The target is a polymerase beta nucleotidyltransferase domain-containing protein from Pseudomonadota.

Target sequence: MSEQQLALIHNILATWLPAHEVRLFGSRARGTSKPYSDLDLVIMGETPTTLTTMGQLHEAFANSDLPWRVDLVDWASTSPDFRAHIANHSVQLPTPKTL

Starting nanobody, numbered sequentially along its chain: QVQLQESGGGLVQAGGSLRLSCAASGNTGGINDMGWYRQAPGKERELVASITVVGVTDYADSVKGRFTISRDNAKNTVYLQMNSLKPEDTAVYYCAAGRNIIRLTGPIREEDFNYWGQGTQVTVSS

Here is the predicted structure of the unmutated complex.
């Protein structure tokens, strides 16, 4: 993941999810990712993300130059068992040098 | 656990229409992406259509323009409207549902689905 790609991810998230912490999960969180691996994101927080916001995230990522499939977990809407999995297997999204 | 129940299958003449329904029941929290697969005798199971929680659809080329997937998020129910049916559409149709992980961009893969229905037979006679 390049610095430019990371900055683009942060810009999308800051636009549509300004009040949420977003973490990585999956292979990028485990350190086993390949250049073409999916981007697996989890939206943290107690409030479910609206369908309107998810639609805006879809449009933003789909119109971006990012080459990977983007997967999303909405923490507030997930099952309790999956929350435990995410709590143990997610990491902070790296911060780009410049936003 | 989550159970998926298909309905609406049956026998229809070529050129006819059928509407399949699939309802999720049980512990349905976190159900999101849904889809329809089919398997004819002697063939591998194949995607027919999928739909994300935000309504983004994908179709097999063989059904584009004839089949329409839709969903009711409040009921955790997915539908497949099948028009202009052909004998080649004869198969067992399976409902599939994902949990927790939403495919925000890119195609939904078969391995992304966690739950599968028992299937409903669709038979299209010539």
């Amino acid at each position: 993941m390049s610095e430019q790609q990371l900055a683009l991810i942060h810009n999308i998230l800051a636009t549509w999810l300004p009040a949420h912490e977003v973490r990585l999960f999956g292979s990028r969180a485990r350190g086993t990712s390949k250049p073409y691996s999916d981007l697996d994101l989890v939206i943290m927080g107690e409030t479910p993300t609206t369908l309107t916001t998810m639609g805006q995230l879809h449009e933003a990522f789909a119109n971006s130059d990012l080459p990977w499939r983007v997967d999303l977990v909405d923490w507030a809407s997930t099952s309790p068992d999956f929350r435990a999995h995410i709590a143990n297997h997610s990491v902070q999204l790296p911060t780009p040098k410049t936003l | 656990q989550v159970q998926l129940q298909e309905s609406g299958g049956g026998l229809v003449q070529a050129g006819g229409s059928l509407r399949l329904s699939c309802a999720a029941s049980g512990n349905t929290g976190g159900i999101n992406d849904m889809g329809w697969y089919r398997q004819a005798p002697g063939k591998e199971r194949e995607l027919v259509a999928s739909i994300t929680v935000v309504g983004v659809t994908d179709y097999a080329d063989s059904v584009k323009g004839r089949f329409t997937i839709s969903r009711d998020n409040a009921k955790n129910t997915v539908y497949l409207q099948m028009n202009s049916l052909k004998p080649e559409d004869t198969a067992v149709y399976y409902c599939a549902a994902g949990r927790n992980i939403i495919r925000l961009t890119g195609p939904i893969r078969e391995e992304d689905f966690n739950y599968w229905g028992q299937g409903t037979q669709v038979t299209v006679s010539s």

All structures and outcomes described here are computational predictions, and none comes from an experiment.

The first mutant combines V56I in CDR2 with I101T in CDR3. In the parent, meaning the best design so far, V56 rests against target H58, while I101 sits among target F25, D71, V73 and F82. The mutant is a far poorer predicted binder and is set aside. No reliable binding mode emerges for it. Threonine is smaller and more polar than isoleucine and may suit this largely hydrophobic patch badly, although the pair does not isolate either substitution.

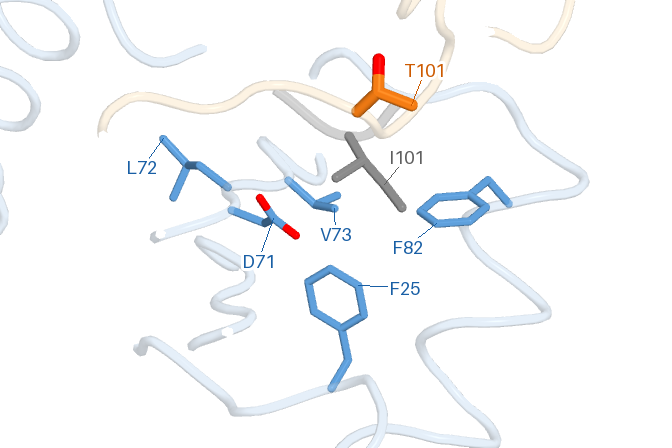
I101T overlaid on the parent's pose near target F25, D71, V73 and F82, with the old side chain gray, the new one orange and target residues blue. Each close-up shows one of several predicted models, with close polar atoms joined by dashes; the description keeps to bonds found in a majority of the models.

Next comes P107Y, at a CDR3 proline whose backbone forms a hydrogen bond with target R69. This substitution is predicted to be severely damaging, and the nanobody can no longer be placed with confidence. Tyrosine could in principle make the same backbone bond, so the likelier causes are its bulk or the loss of the proline ring, which restricts the shape of the loop.

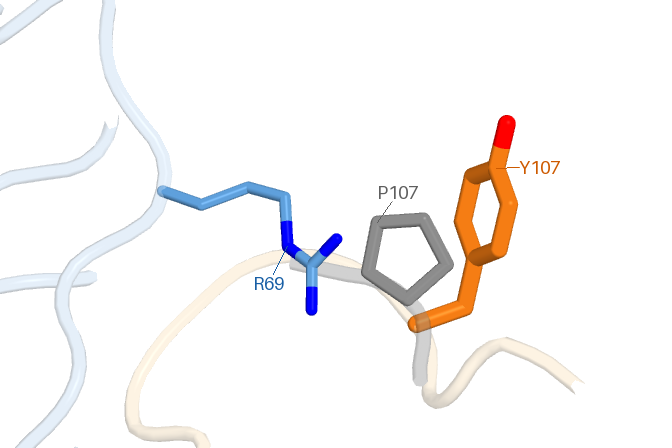
P107Y beside target R69.

R103Y and L104F put aromatic rings at adjacent CDR3 positions. R103 lies against target R69 and forms a salt bridge with target D71. L104 nestles among target L57, H58, F61, V70 and L72, and its backbone is hydrogen-bonded to H58 and V70. In silico, the mutant underperforms by a wide margin. Its placement is too uncertain to give new contacts. A rigid ring may fit poorly where the branched leucine sits, but the tyrosine could also contribute.

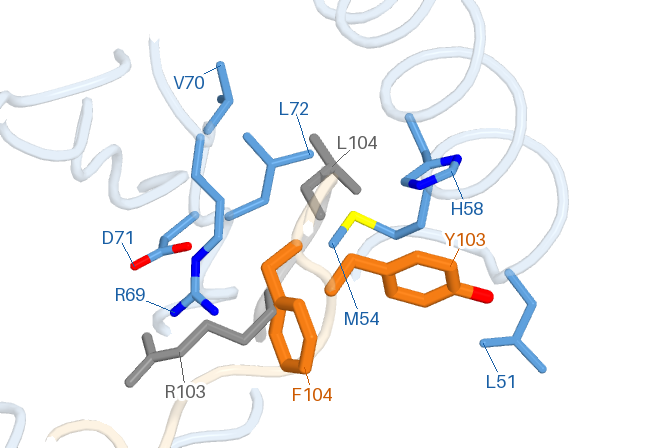
L104F and R103Y with target M54, H58, R69, V70, D71 and L72.

Another CDR3 pair is I101P with G106V. I101 contacts the target patch around F25, V73 and F82, whereas G106 only grazes target R69. The result is a much poorer predicted binder, with no dependable pose. Both substitutions constrain the backbone: proline removes an amide hydrogen and fixes a torsion angle, and valine disfavors conformations open to glycine. Either could distort the loop.

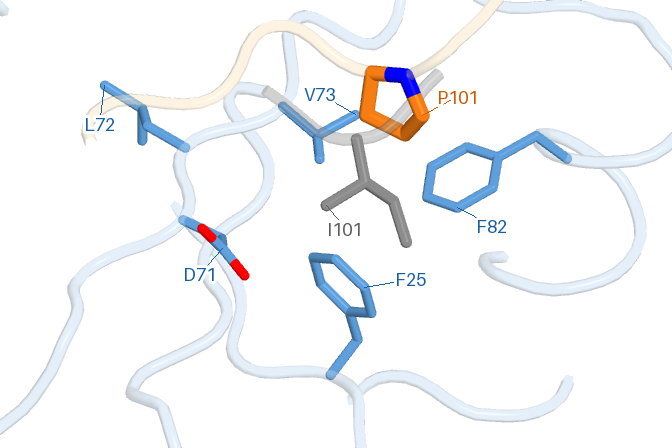
I101P among target F25, D71, L72, V73 and F82.

N100G removes a single CDR3 side chain, an asparagine that leans on target T78 and F82 and hydrogen-bonds to the backbone of target S79. The change is predicted to be highly damaging. Glycine merely brushes target L72 and V73. Farther along the loop, binder R103 gains a salt bridge to target D38, while binder D112 loses its bridge to target R69. The asparagine probably anchors this end of CDR3, and glycine both removes that anchor and loosens the backbone.

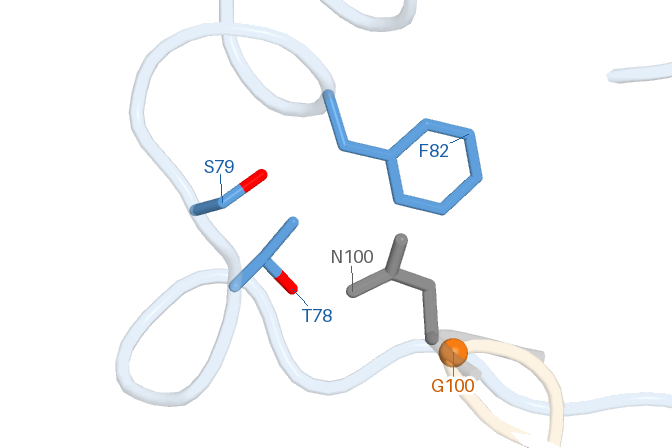
N100G near target T78, S79 and F82.

V56I is now paired with R99Y. V56 touches target H58, and R99, in CDR3, has no consistent partner on the target. The pair is predicted to be tolerated, performing about as well as the parent, which is retained. I56 still meets H58, Y99 skims target S79, and binder I101 loses contact with target F25 and V73. Neither new side chain seems to add much. The tolerance of V56I here also points toward I101T as the likelier problem in the first mutant.

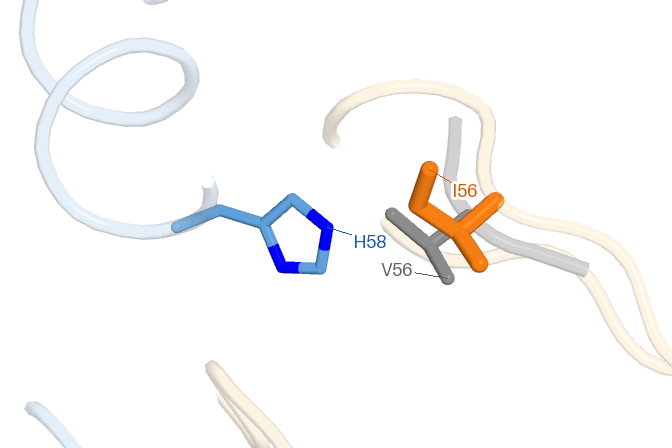
V56I against target H58.

The following mutant joins V56I to N100G, altering the valine beside target H58 and the asparagine beside target T78, S79 and F82. It underperforms heavily in silico. I56 keeps the histidine contact, but G100 makes only glancing contacts with target L72, V73, D74 and F82. Binder I101 parts from target F25 and V73, and binder L104 from target L57, although binder R103 gains a salt bridge to target D38. As with N100G alone, the missing asparagine is the probable cause.

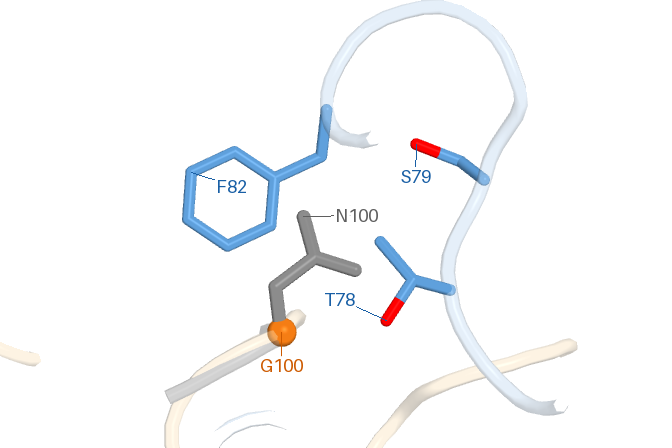
N100G in the V56I-containing mutant, with target T78, S79 and F82.

V54I is combined with N100G next. Binder V54, in CDR2, lies against target M54, and N100 holds the target segment from T78 to F82. This mutant is a poorer predicted binder than the parent, though the drop is smaller than with N100G alone. I54 reaches target H58 as well as M54, and binder V53 settles against target L51. G100 makes only faint contacts, and binder I101 loses target F25 and V73. The extra CDR2 packing may partly offset the loss of the asparagine.

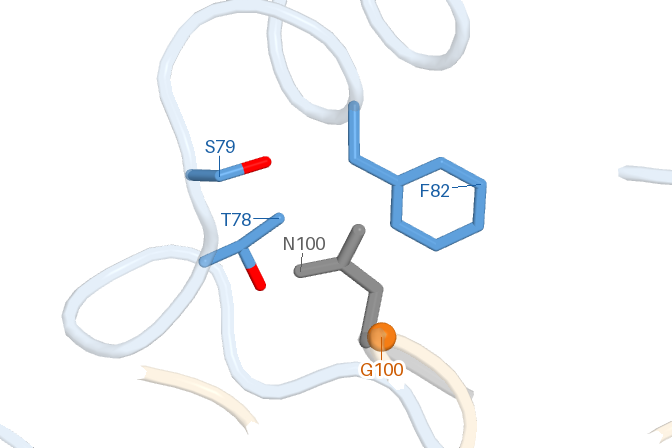
N100G in the V54I-containing mutant, with target T78, S79 and F82.

T105S takes a methyl group from a CDR3 threonine that contacts target F61 and A62. This threonine bonds to the backbone of target V70 through both its own backbone and its hydroxyl. Serine is predicted to be tolerated, with no clear gain, and is not carried forward. It keeps the packing and the backbone pairing but loses the side-chain hydrogen bond. Elsewhere, binder V53 gains target L51, binder I101 loses target V73, and binder R103 gives up its packing and salt bridge with target D71. The level outcome suggests that neither the hydroxyl bond nor that bridge is essential.

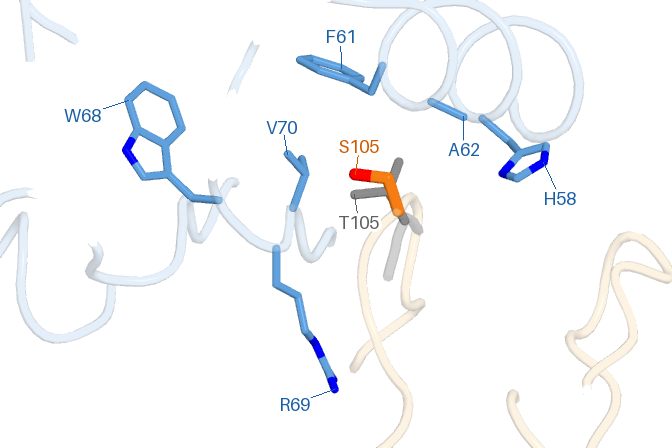
T105S with target F61, A62, W68, R69 and V70.

In the mutant carrying V56I and N100P, the residues replaced are again those facing target H58 and target T78, S79 and F82. Predicted binding is far poorer, and no trustworthy pose is found. Proline cannot reproduce the hydrogen bond of the asparagine side chain and may bend the loop unfavorably. Since V56I is tolerated alongside R99Y, N100P is the stronger suspect.

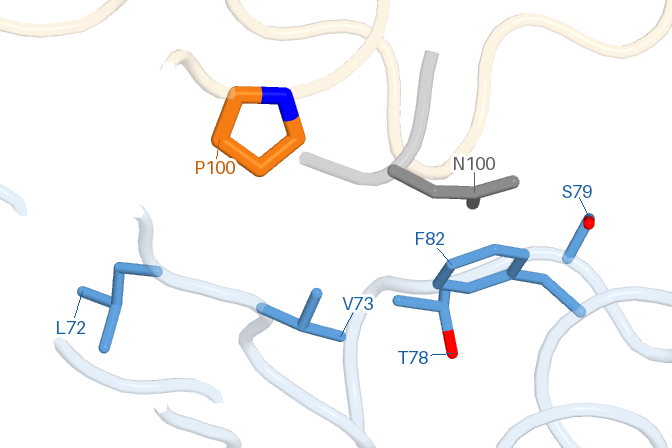
N100P overlaid on the parent's pose near target L72, V73, T78, S79 and F82.

R103Y with T105D replaces the arginine beside target R69 and D71 and the threonine beside target F61, A62 and V70. Together they are predicted to be very damaging, leaving the binding mode unresolved. Aspartate would bring a charge against a nonpolar surface, where shedding water is costly. However, R103Y has now appeared in two strongly underperforming pairs, so the blame cannot be assigned to aspartate alone.

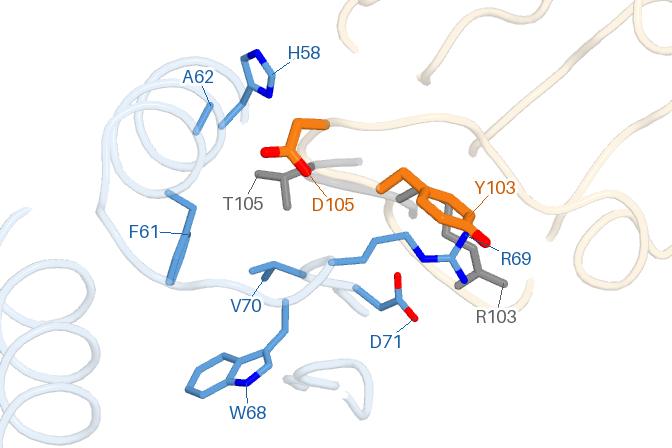
T105D and R103Y overlaid on the parent's pose near target F61, A62, R69, V70 and D71.

L104W enlarges the leucine that sits between the target helix bearing L57, H58 and F61 and the target strand bearing V70 and L72. The mutant greatly underperforms in silico and cannot be positioned reliably. The indole ring is probably too large for this space and could pull the binder backbone away from its hydrogen bonds. A size limit would also fit the earlier result with the L104F pair.

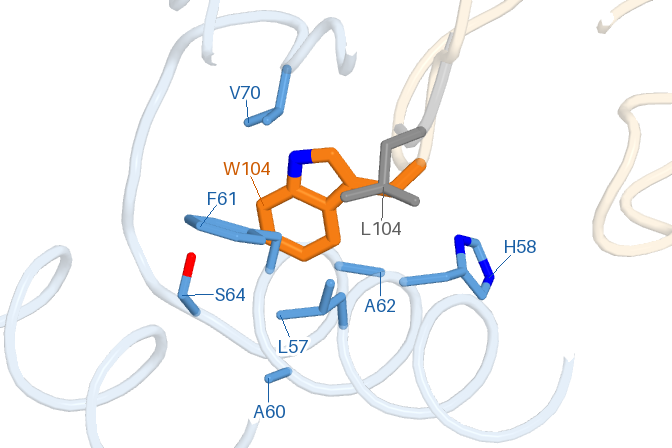
L104W overlaid on the parent's pose near target L57, H58, F61 and V70.

V53L and T105V change CDR2 and CDR3 together. V53 lies only loosely against target L51 and M54, while T105 contacts target F61 and A62 and bonds to target V70. This mutant is a better predicted binder and becomes the parent. L53 now packs against L51. V105 retains F61, A62 and the backbone pairing, and trades the hydroxyl bond for packing against V70. Binder V54 also reaches target H58, although I101 loses target F25 and V73, and R103 no longer packs against target D71. Leucine offers longer reach, and valine keeps the shape of threonine without its polarity. A better hydrophobic fit at either site could explain the gain.

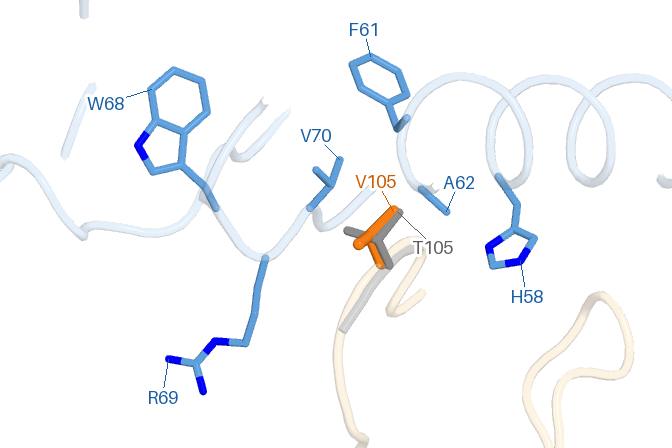
T105V with target H58, F61, A62, W68 and V70.

On this new parent, N100T is tried with V105I. N100 contacts target T78 and F82 and now bonds to both the backbone and the side chain of target S79. V105 sits against target F61, A62 and V70. The combination is predicted to be strongly damaging and yields no credible pose. Threonine may be too short to reach S79, in keeping with the other losses when N100 is replaced, but isoleucine could also crowd its site.

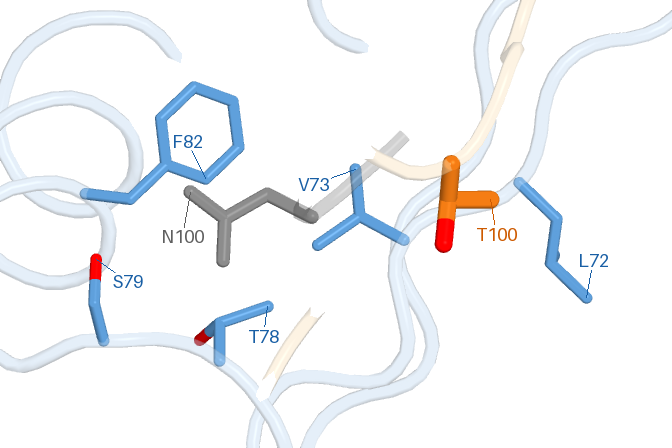
N100T overlaid on the parent's pose near target T78, S79 and F82.

V54I returns, this time alone, at a valine that now touches target M54, G55 and H58. In silico the mutant performs on a par with the parent, so valine stays. Isoleucine contacts target M54 and H58 but not G55, and binder I101 regains target F25. The extra carbon may offer little because valine already reaches the histidine in this parent.

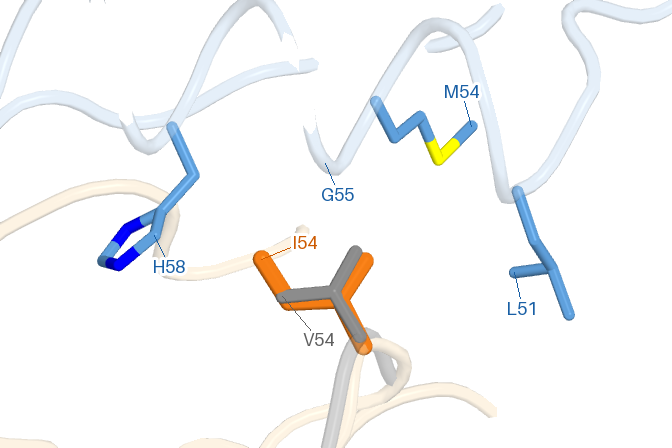
V54I facing target L51, M54, G55 and H58.

R103T shortens and neutralizes an arginine that forms a salt bridge with target D71 and lies close to the positively charged target R69. The substitution is predicted to be advantageous and is kept. T103 only lightly touches target R69, V70 and D71, while the backbone of binder P107 regains a hydrogen bond to R69. Relief of charge repulsion plausibly outweighs the lost bridge. Tyrosine also removes the charge, but it is much bulkier and appears only alongside other substitutions, so those mutants do not test this explanation cleanly.

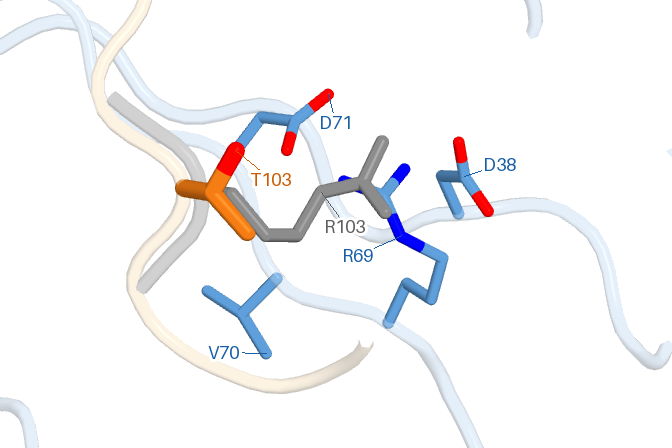
R103T with target D38, R69, V70 and D71.

The best design overall carries V53L, R103T and T105V. It far outperforms the starting nanobody in silico, and its interface is predicted with confidence.

Final sequence: QVQLQESGGGLVQAGGSLRLSCAASGNTGGINDMGWYRQAPGKERELVASITLVGVTDYADSVKGRFTISRDNAKNTVYLQMNSLKPEDTAVYYCAAGRNIITLVGPIREEDFNYWGQGTQVTVSS

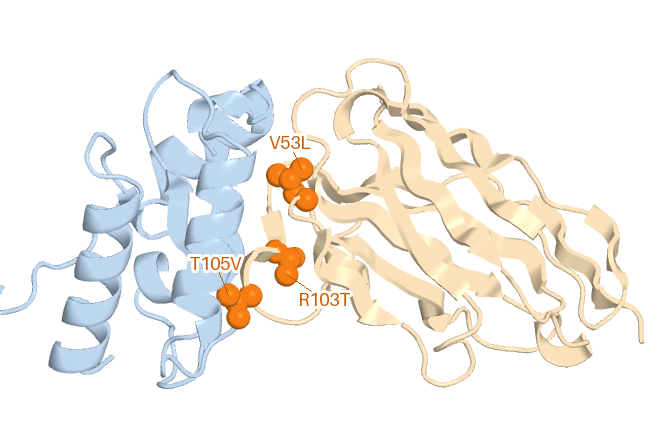
The whole final complex, with the target pale blue, the binder pale orange and the side chains changed by V53L, R103T and T105V as orange spheres.

For this target, the predictions favor a CDR3 that pairs its backbone with the target strand at V70 and L72 and lays medium-sized aliphatic side chains against the neighboring helix. Binder I102, L104 and V105 fill this role, and serine is tolerated in place of the original threonine at 105. At one end, the favored residues are asparagine at binder position 100, bonding to target S79, and isoleucine at 101, against target F82. CDR2 adds nonpolar contacts through L53, V54 and V56 along the target helix from L51 to H58, where isoleucine at binder position 54 or 56 brings no clear gain over the parent.

Near target R69, the predictions favor a small neutral residue at binder position 103 and proline at 107, with binder D112 bridging to target R69 and binder R109 to target D38. They argue most directly against glycine at binder position 100, tryptophan at 104 and tyrosine at 107. With less certainty, because the evidence comes from paired substitutions, they also disfavor proline or threonine at 100 or 101, tyrosine at 103, phenylalanine at 104, aspartate or isoleucine at 105, and valine at 106.